# Designing a minibinder against a Streptomyces carbonic anhydrase

The target is a carbonic anhydrase from Streptomyces, possibly just one domain of it. The site combines strands, helices and loops, with both greasy and charged side chains.

Target sequence: MVLGHQRCGAVKAAYESLRDGEPLPGNLQAIVKALQPAYEQAVSEGGADPVETMTRAQVTLTAADLRSNQDLAPLVGKGALAVVGAYYSFDTGKVEVLVGAPS

Starting binder, 86 residues: SDKLFFKNLDKIAKFMFKEAKKIVKKIAKENGDDDLEIEDEDLDLFIVDAVKKSDDTYEFSASVLYFSEKKNKAKFFYIYLGTLKV

Modelled complex:
Amino acid sequence: MVLGHQRCGAVKAAYESLRDGEPLPGNLQAIVKALQPAYEQAVSEGGADPVETMTRAQVTLTAADLRSNQDLAPLVGKGALAVVGAYYSFDTGKVEVLVGAPS
Amino acid sequence: SDKLFFKNLDKIAKFMFKEAKKIVKKIAKENGDDDLEIEDEDLDLFIVDAVKKSDDTYEFSASVLYFSEKKNKAKFFYIYLGTLKV
């Protein structure tokens, strides 16, 4: 299961760094670069809460990458592995399934 | 599909997040970083392996990122979260 959550510090920091063009120091910048596809998707979608949009985008992109992984894809294809992407709210204590919900 | 797992996702997420904080603090202390403060916002990018052990019991392991601008620190932890009866 890929699990994102409300008020993710890494996503917030990456959003602000990419928005302002201000690199973070050291190995923090590697995390910012890894989150850049989620940032671009969040900016493209728009909305009132870009950090929350980016968090959800990162969950769905990561789940898609795992499903297409060379070693995992055969297991997913034969139903031996399920890849689920979910979002957890600290305020409500509730999980939203974003991808991989049972049909 | 495992209907019991999806029915209990709120309980599962709460368990995983609580255990991850506890275990990361323990590992940091064992490595001599006793001053590592971990806020809820500092743990991210969870990739969780969930294995069904019985009809109502699941076993969890995770990759989790510790990320803090304040501490200028980012580190992946690969941790055993334990079992949960739902």
């Amino acid at each position: 299961m890929v699990l994102g959550h409300q008020r993710c510090g890494a996503v917030k920091a990456a959003y602000e760094s990419l928005r302002d063009g201000e690199p973070l120091p050291g190995n923090l910048q590697a995390i910012v670069k890894a989150l850049q596809p989620a940032y671009e998707q969040a900016v493209s979608e728009g909305g009132a809460d870009p950090v929350e949009t980016m968090t959800r985008a990162q969950v769905t992109l990561t789940a898609a990458d795992l499903r297409s992984n060379q070693d995992l894809a055969p297991l997913v294809g034969k139903g031996a592995l399920a890849v689920v992407g979910a979002y957890y709210s600290f305020d409500t204590g509730k999980v939203e399934v974003l991808v991989g919900a049972p049909s | 599909s495992d209907k019991l797992f999806f029915k209990n996702l709120d309980k599962i997420a709460k368990f995983m997040f609580k255990e991850a904080k506890k275990i990361v603090k323990k590992i940091a202390k064992e490595n001599g970083d006793d001053d590592l403060e971990i806020e809820d916002e500092d743990l991210d990018l969870f990739i969780v392996d969930a294995v069904k052990k019985s009809d109502d019991t699941y076993e969890f392991s995770a990759s989790v990122l510790y990320f803090s601008e304040k501490k200028n620190k980012a580190k992946f932890f690969y941790i055993y979260l334990g079992t949960l009866k739902v």

Every structure and outcome here is computed, so each effect on binding is a plausible estimate rather than a measurement. Each variant is built on the incumbent, the best design so far, and compared with it. Mutations come in groups, so explanations are inferences. Residues belong to the binder unless identified as the target's.

## F6N+M16F+F67Y

In the first helix, F6 rests on target V84 and P102, and M16 on target M1. Strand residue F67 covers target G9, A10, A13, L28 and I31. Would these mutations tighten or loosen the grip?

Prediction: Loosen it. F16 adds target L3, but N6 loses target V84 and Y67 loses target I31. Added polarity may suit these greasy patches poorly.

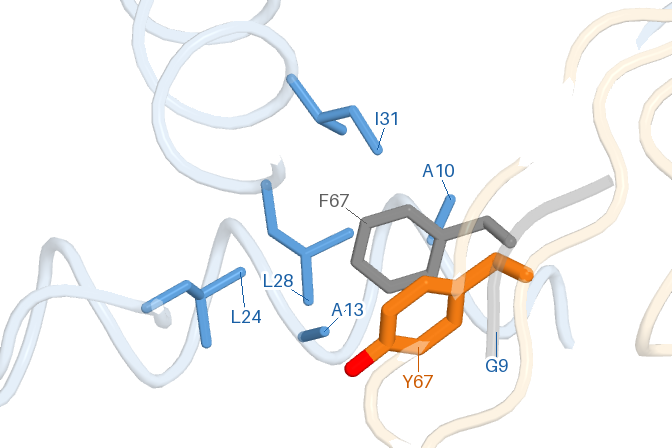
F67Y beside target A10, A13, L28 and I31, with the old side chain gray, the new one orange and target residues blue. Only one of the repeated predictions is pictured each time, with dashes for its possible hydrogen bonds; the text follows the consensus of the predictions, so the two can differ.

## F46M+I47L+L65F

Loop residue F46 meets target L3 through backbone and side chain. In the strands, I47 grazes target M1, T62 and L66, and L65 touches target I31. What happens to binding?

Prediction: It probably deteriorates. F65 adds target A10, but M46 loses the backbone hydrogen bond to target L3, perhaps weakening the pairing of the chains.

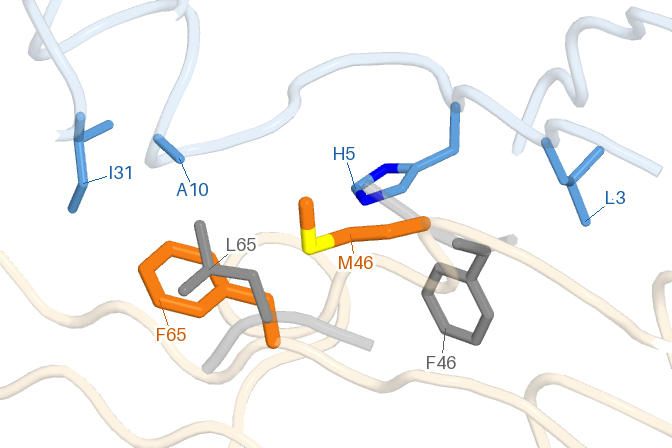
F46M and L65F with target L3, A10 and I31.

## E41V+D44F+F67I

In the loop, E41 forms a salt bridge with target R7, and D44 touches target C8 and A10. F67 spans the target's helical patch. Would this variant be a better binder?

Prediction: Probably not; it looks worse. F44 adds target V11 and L35, but V41 cannot form the salt bridge, and the smaller I67 keeps only target A10 and I31. Those losses may outweigh the gain.

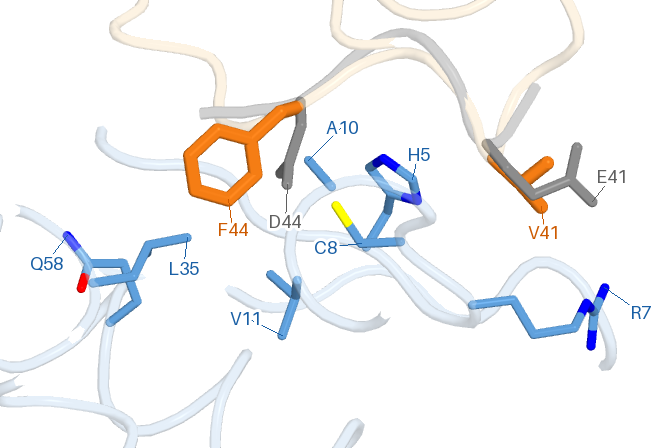
D44F and E41V with target R7, C8, A10, V11 and L35.

## D44A+F46M+A50I

D44 lies against target C8 and A10, F46 against target L3, and strand residue A50 has no lasting contact. Does this variant strengthen or weaken binding?

Prediction: It strengthens it. A44 only brushes the target, M46 keeps the backbone bond this time, and I50 reaches target M1. Removing a charge from a largely nonpolar spot may help. This becomes the incumbent.

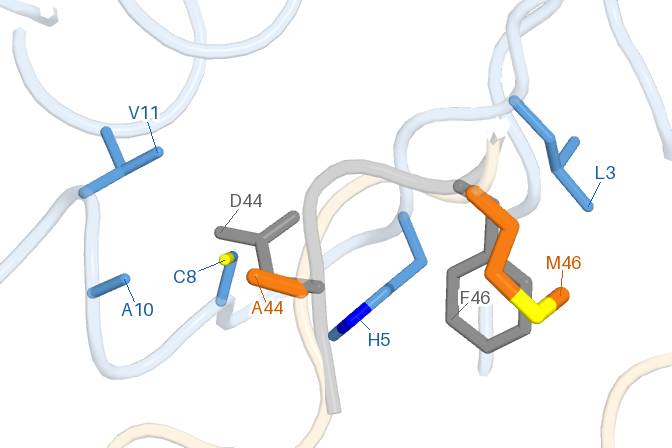
D44A and F46M with target L3, C8 and A10.

## F5E+F6L+L43F+I50H

Helix residue F5 grazes target M1, which I50 also touches. F6 covers target V84, V97 and P102, and the L43 backbone bonds to target H5. What verdict would you give?

Prediction: Unfavourable; binding falls sharply. F43 keeps the bond, but E5 and H50 lose contact and L6 only skims its patch. Lost hydrophobic cover is the likely cost.

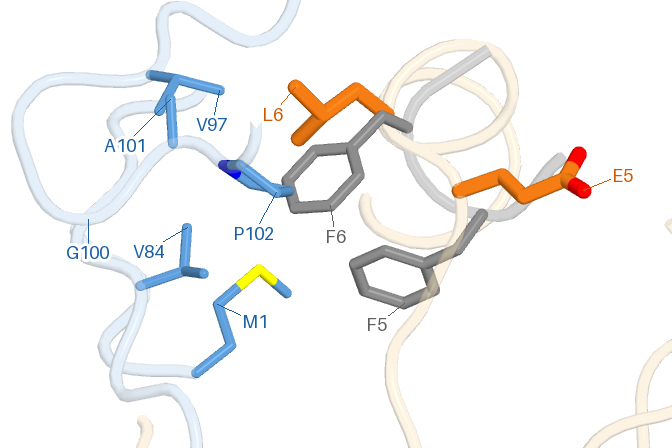
F6L and F5E with target M1, V84, V97 and P102.

## V48F+E69K+K73I

Strand residue V48 pairs its backbone with target M1. Loop residue E69 sits near the like-charged target E16, and K73 grazes target L28. True or false: this variant boosts affinity.

Prediction: True. F48 keeps the pairing and adds target L3, K69 lies against target L24, and I73 remains marginal. Better packing and relief of charge repulsion may both contribute. This becomes the incumbent.

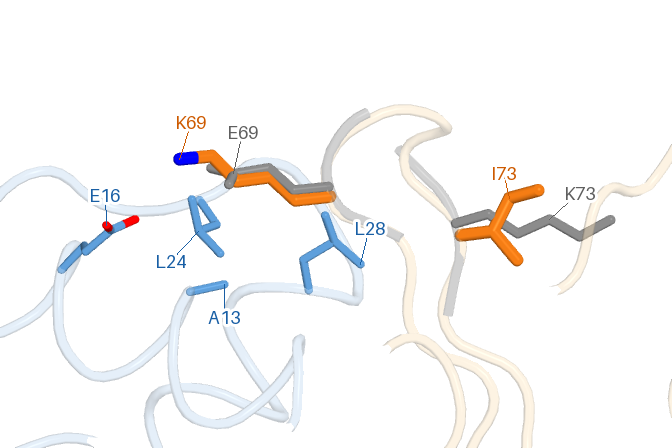
E69K and K73I with target E16, L24 and L28.

## D10E+L43Y+F48A

Helix residue D10 forms a salt bridge with target K94 and a hydrogen bond to the target V95 backbone. L43 bonds to target H5, and F48 covers target L3. Tighter grip or looser?

Prediction: Looser. The hydrogen bonds survive, but the longer E10 loses the salt bridge and A48 cannot reach target L3. Either could matter.

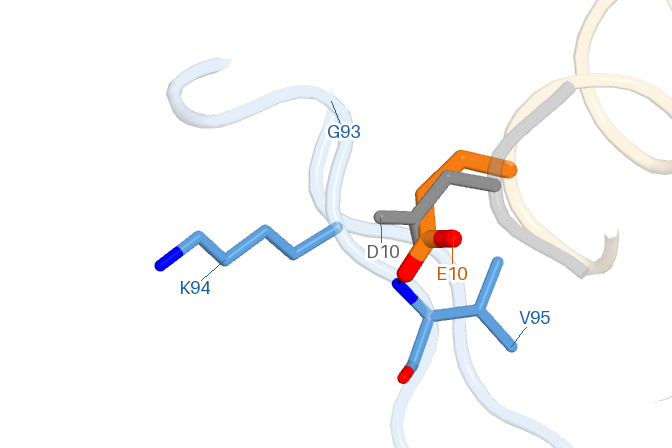
D10E with target G93, K94 and V95.

## F6W+K14Q+F48W

F6 touches target V84, A101 and P102, helix residue K14 grazes target Y88, and F48 covers target L3. What happens to binding?

Prediction: It probably deteriorates. Q14 settles against target Y88 and W48 adds side-chain contact with target M1, but W6 loses target A101, and the E41 salt bridge disappears. The larger rings may shift the fit.

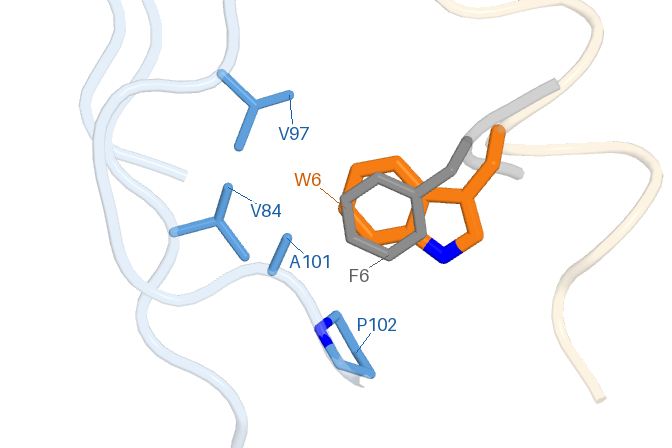
F6W with target V84, A101 and P102.

## D34K+L45G+S68D

Loop residue D34 makes no lasting contact, L45 skims target L35 and Q58, and strand residue S68 skims target L28. Would these mutations make the binder better?

Prediction: Probably not; it looks about the same. None of the new residues holds a contact, suggesting these side chains contribute little. The incumbent stays.

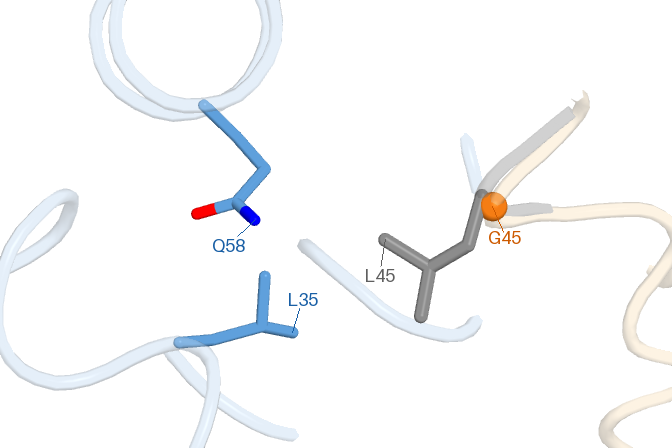
L45G with target L35 and Q58.

## F5Y+L9V+F76A

F5 and its helix neighbour L9 touch target M1, and L9 also meets target V95. Strand residue F76 touches target I31. Is binding strengthened or weakened?

Prediction: Greatly weakened. Y5 keeps its contact, but V9 loses target M1 and A76 leaves the target. Shrinking these side chains may leave gaps at the interface or within the binder.

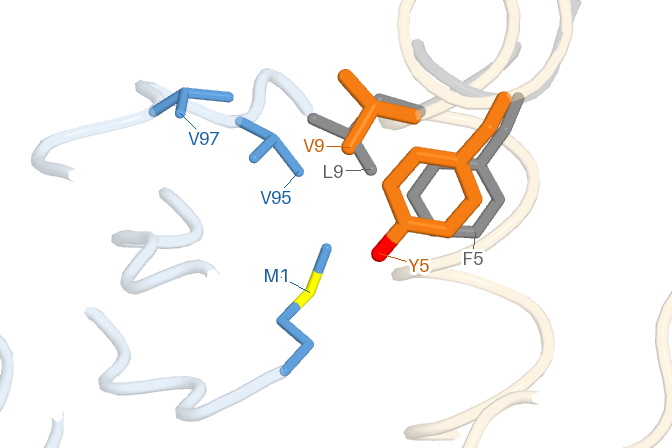
L9V and F5Y with target M1 and V95.

## D10E+A44G+I50V

D10 pairs with target K94, A44 brushes target H5, C8 and A10, and I50 now only grazes target M1. What is your verdict?

Prediction: Unfavourable; binding goes down. E10 again lacks the salt bridge, V50 loses contact, and G44 remains marginal. Aspartate's shorter reach may fit better, and glycine may loosen the loop.

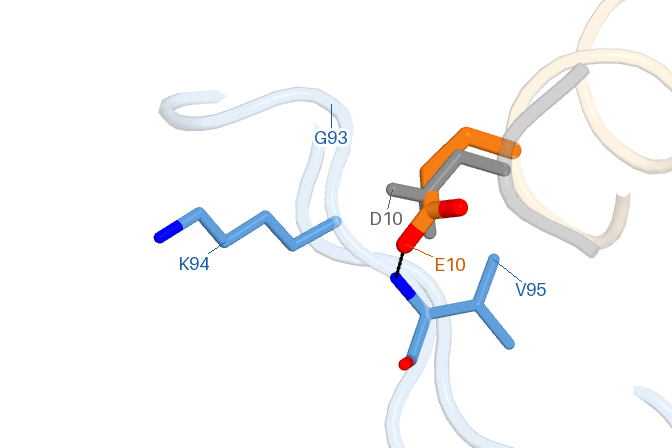
D10E with target G93, K94 and V95.

## F5A+L43Y+F48W

F5 touches target M1, L43 bonds to target H5, and F48 covers target L3. True or false: affinity rises.

Prediction: False; it drops steeply. Y43 keeps the bond and W48 touches target M1 and L3, but A5 loses contact. M46 and I47 also lose their packing, so the stretch beside the tryptophan may be displaced.

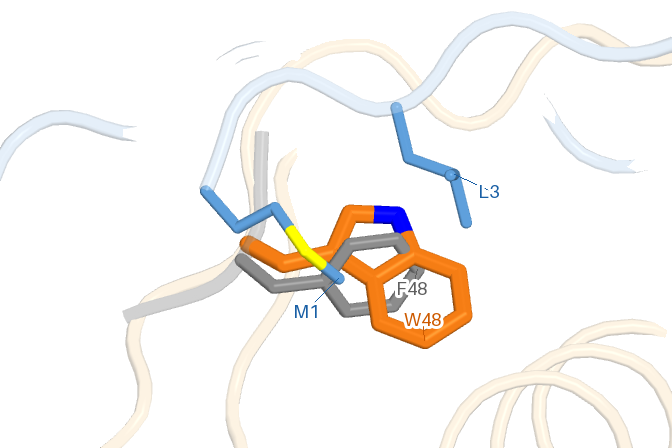
F48W with target M1 and L3.

## A44N+L65W+K69F

A44 brushes target H5, C8 and A10, L65 touches target I31, and K69 touches target L24. Does the grip tighten or loosen?

Prediction: It loosens considerably. N44 gains a hydrogen bond to the target A10 backbone, but W65 loses contact and F69 moves to target G9 and A13. Bulky rings may crowd this face, and the positive charge near target E16 is gone.

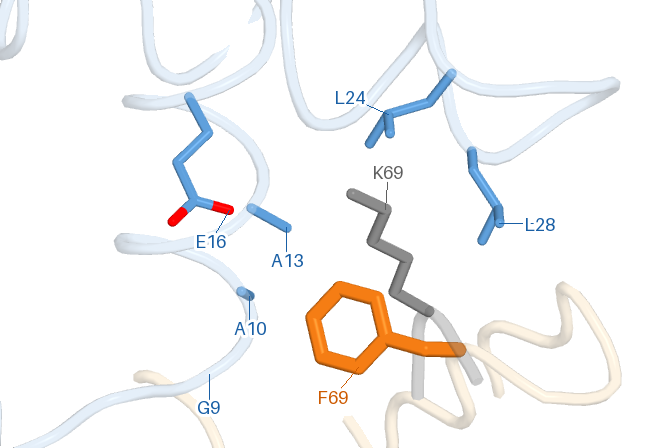
K69F with target G9, A13, E16 and L24.

## D10K+E41L+F67Y

D10 and E41 form salt bridges with target K94 and R7, respectively, while F67 covers the helical patch. What happens to binding?

Prediction: It probably deteriorates badly. K10 touches only target G93, L41 loses contact, and Y67 misses target I31. Losing both acidic anchors, and putting lysine near lysine, plausibly explains much of this.

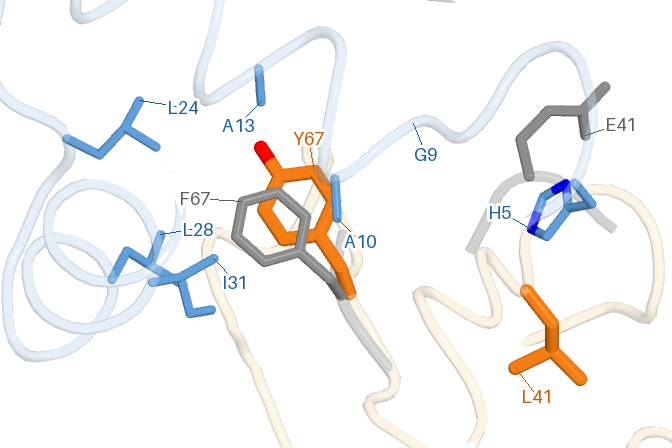
F67Y and E41L with target G9, A10, L28 and I31.

## D40T+K69Y+N72F

Loop residue D40 touches target F90, K69 touches target L24, and strand residue N72 grazes target P25 and L28. Is this a better binder?

Prediction: Probably not; it looks much worse. T40 keeps its contact and F72 packs more fully, but Y69 trades target L24 for A13. Again, an aromatic ring may be a poor substitute for the positive charge.

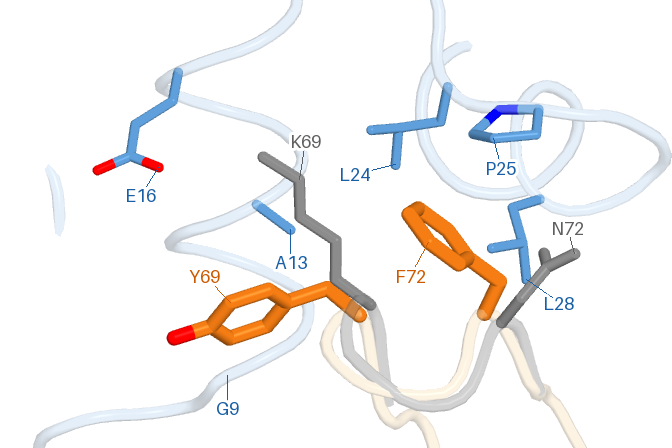
K69Y and N72F with target A13, E16, L24, P25 and L28.

## F48V+F67Y+F76L

F48 covers target L3, while F67 and F76 both touch target I31. Does this variant strengthen or weaken binding?

Prediction: It weakens it. V48 keeps only its backbone bond, and neither Y67 nor L76 holds target I31. Thinner packing across both patches may be responsible.

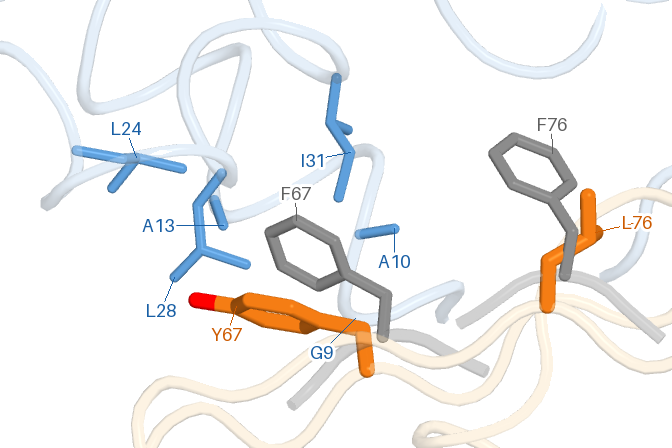
F67Y and F76L with target A10, A13, L28 and I31.

## L9V+M16L+I73F

L9 bridges target M1 and V95, M16 skims target M1 and L3, and I73 skims target L28. What verdict would you give?

Prediction: Unfavourable; binding goes down. L16 and F73 stay marginal, while V9 again loses target M1, suggesting valine is too short. The E41 salt bridge also vanishes, for no evident reason.

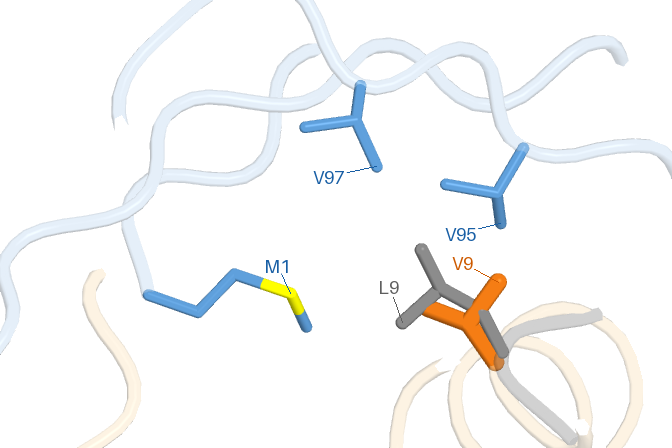
L9V with target M1 and V95.

## L45G+F60I+K69R+F76L

L45 skims target L35 and Q58, and strand residue F60 has no lasting contact. K69 touches target L24, and F76 touches target I31. True or false: affinity rises.

Prediction: True. R69 keeps target L24 and forms a salt bridge with target E16, the likeliest source of the gain. G45, I60 and L76 hold no contacts, so the F76 contact appears dispensable here. This becomes the incumbent.

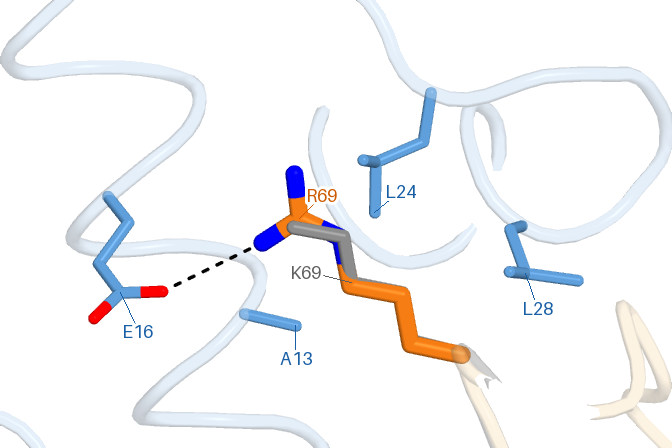
K69R with target E16 and L24.

## D10E+F48V+F67Y

D10 touches target K94 and bonds to target V95, F48 covers target L3, and F67 spans the helical patch. Tighter or looser?

Prediction: Much looser. E10 and Y67 retain the old contacts, but V48 loses target L3, and L9, M46 and I47 lose packing too. The fit around the paired strands may suffer, though the contacts leave the size of the drop unexplained.

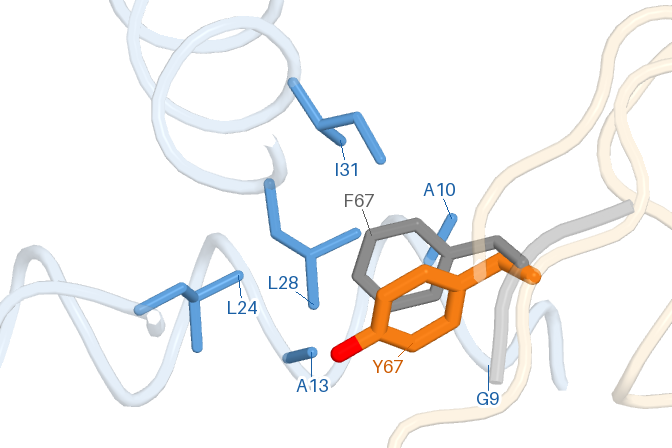
F67Y with target G9, A10, A13, L28 and I31.

## The resulting design

The best design carries D44A+L45G+F46M+V48F+A50I+F60I+E69R+K73I+F76L. It is predicted to bind far better than the start, with a confidently modelled interface.

Final sequence: SDKLFFKNLDKIAKFMFKEAKKIVKKIAKENGDDDLEIEDEDLAGMIFDIVKKSDDTYEISASVLYFSRKKNIAKLFYIYLGTLKV

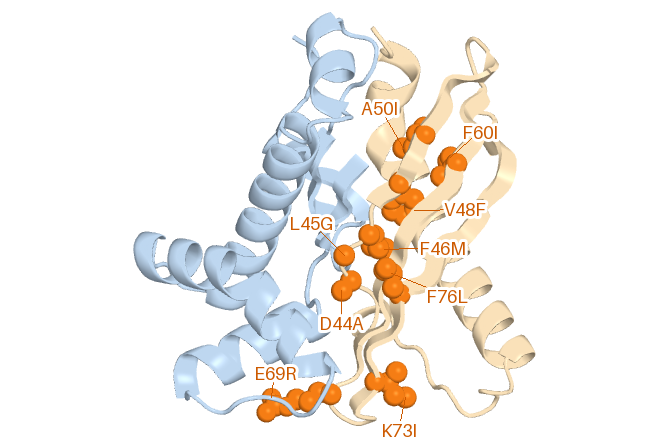
The whole final complex, with the target pale blue, the binder pale orange and side chains that differ from the start as orange spheres.

## What this target wants

The predictions favor a backbone running along the target's first residues, with binder positions 48, 46, 43 and 41 hydrogen-bonding to target M1, L3, H5 and G9, respectively.

Around it they favor well-sized hydrophobic side chains: F48 and M46 over target L3, L9 between target M1 and V95, and F6 against target V84 and P102. F67 covers the helical patch, with L65 beside it on target I31. F17 against target H5 and F90 persists but is never varied.

They also favor complementary charges: D10 by target K94, E41 by target R7, and a positive residue at 69, preferably arginine, by target E16. Alanine suits position 44, and position 45 seems to need no side chain.

They disfavor variants that shrink 5, 6, 9 or 48, put tryptophan at 6, 48 or 65, replace D10, E41 or F67, or put an aromatic ring at 69. No mutation is tested alone, so recurring patterns deserve more trust than any single result.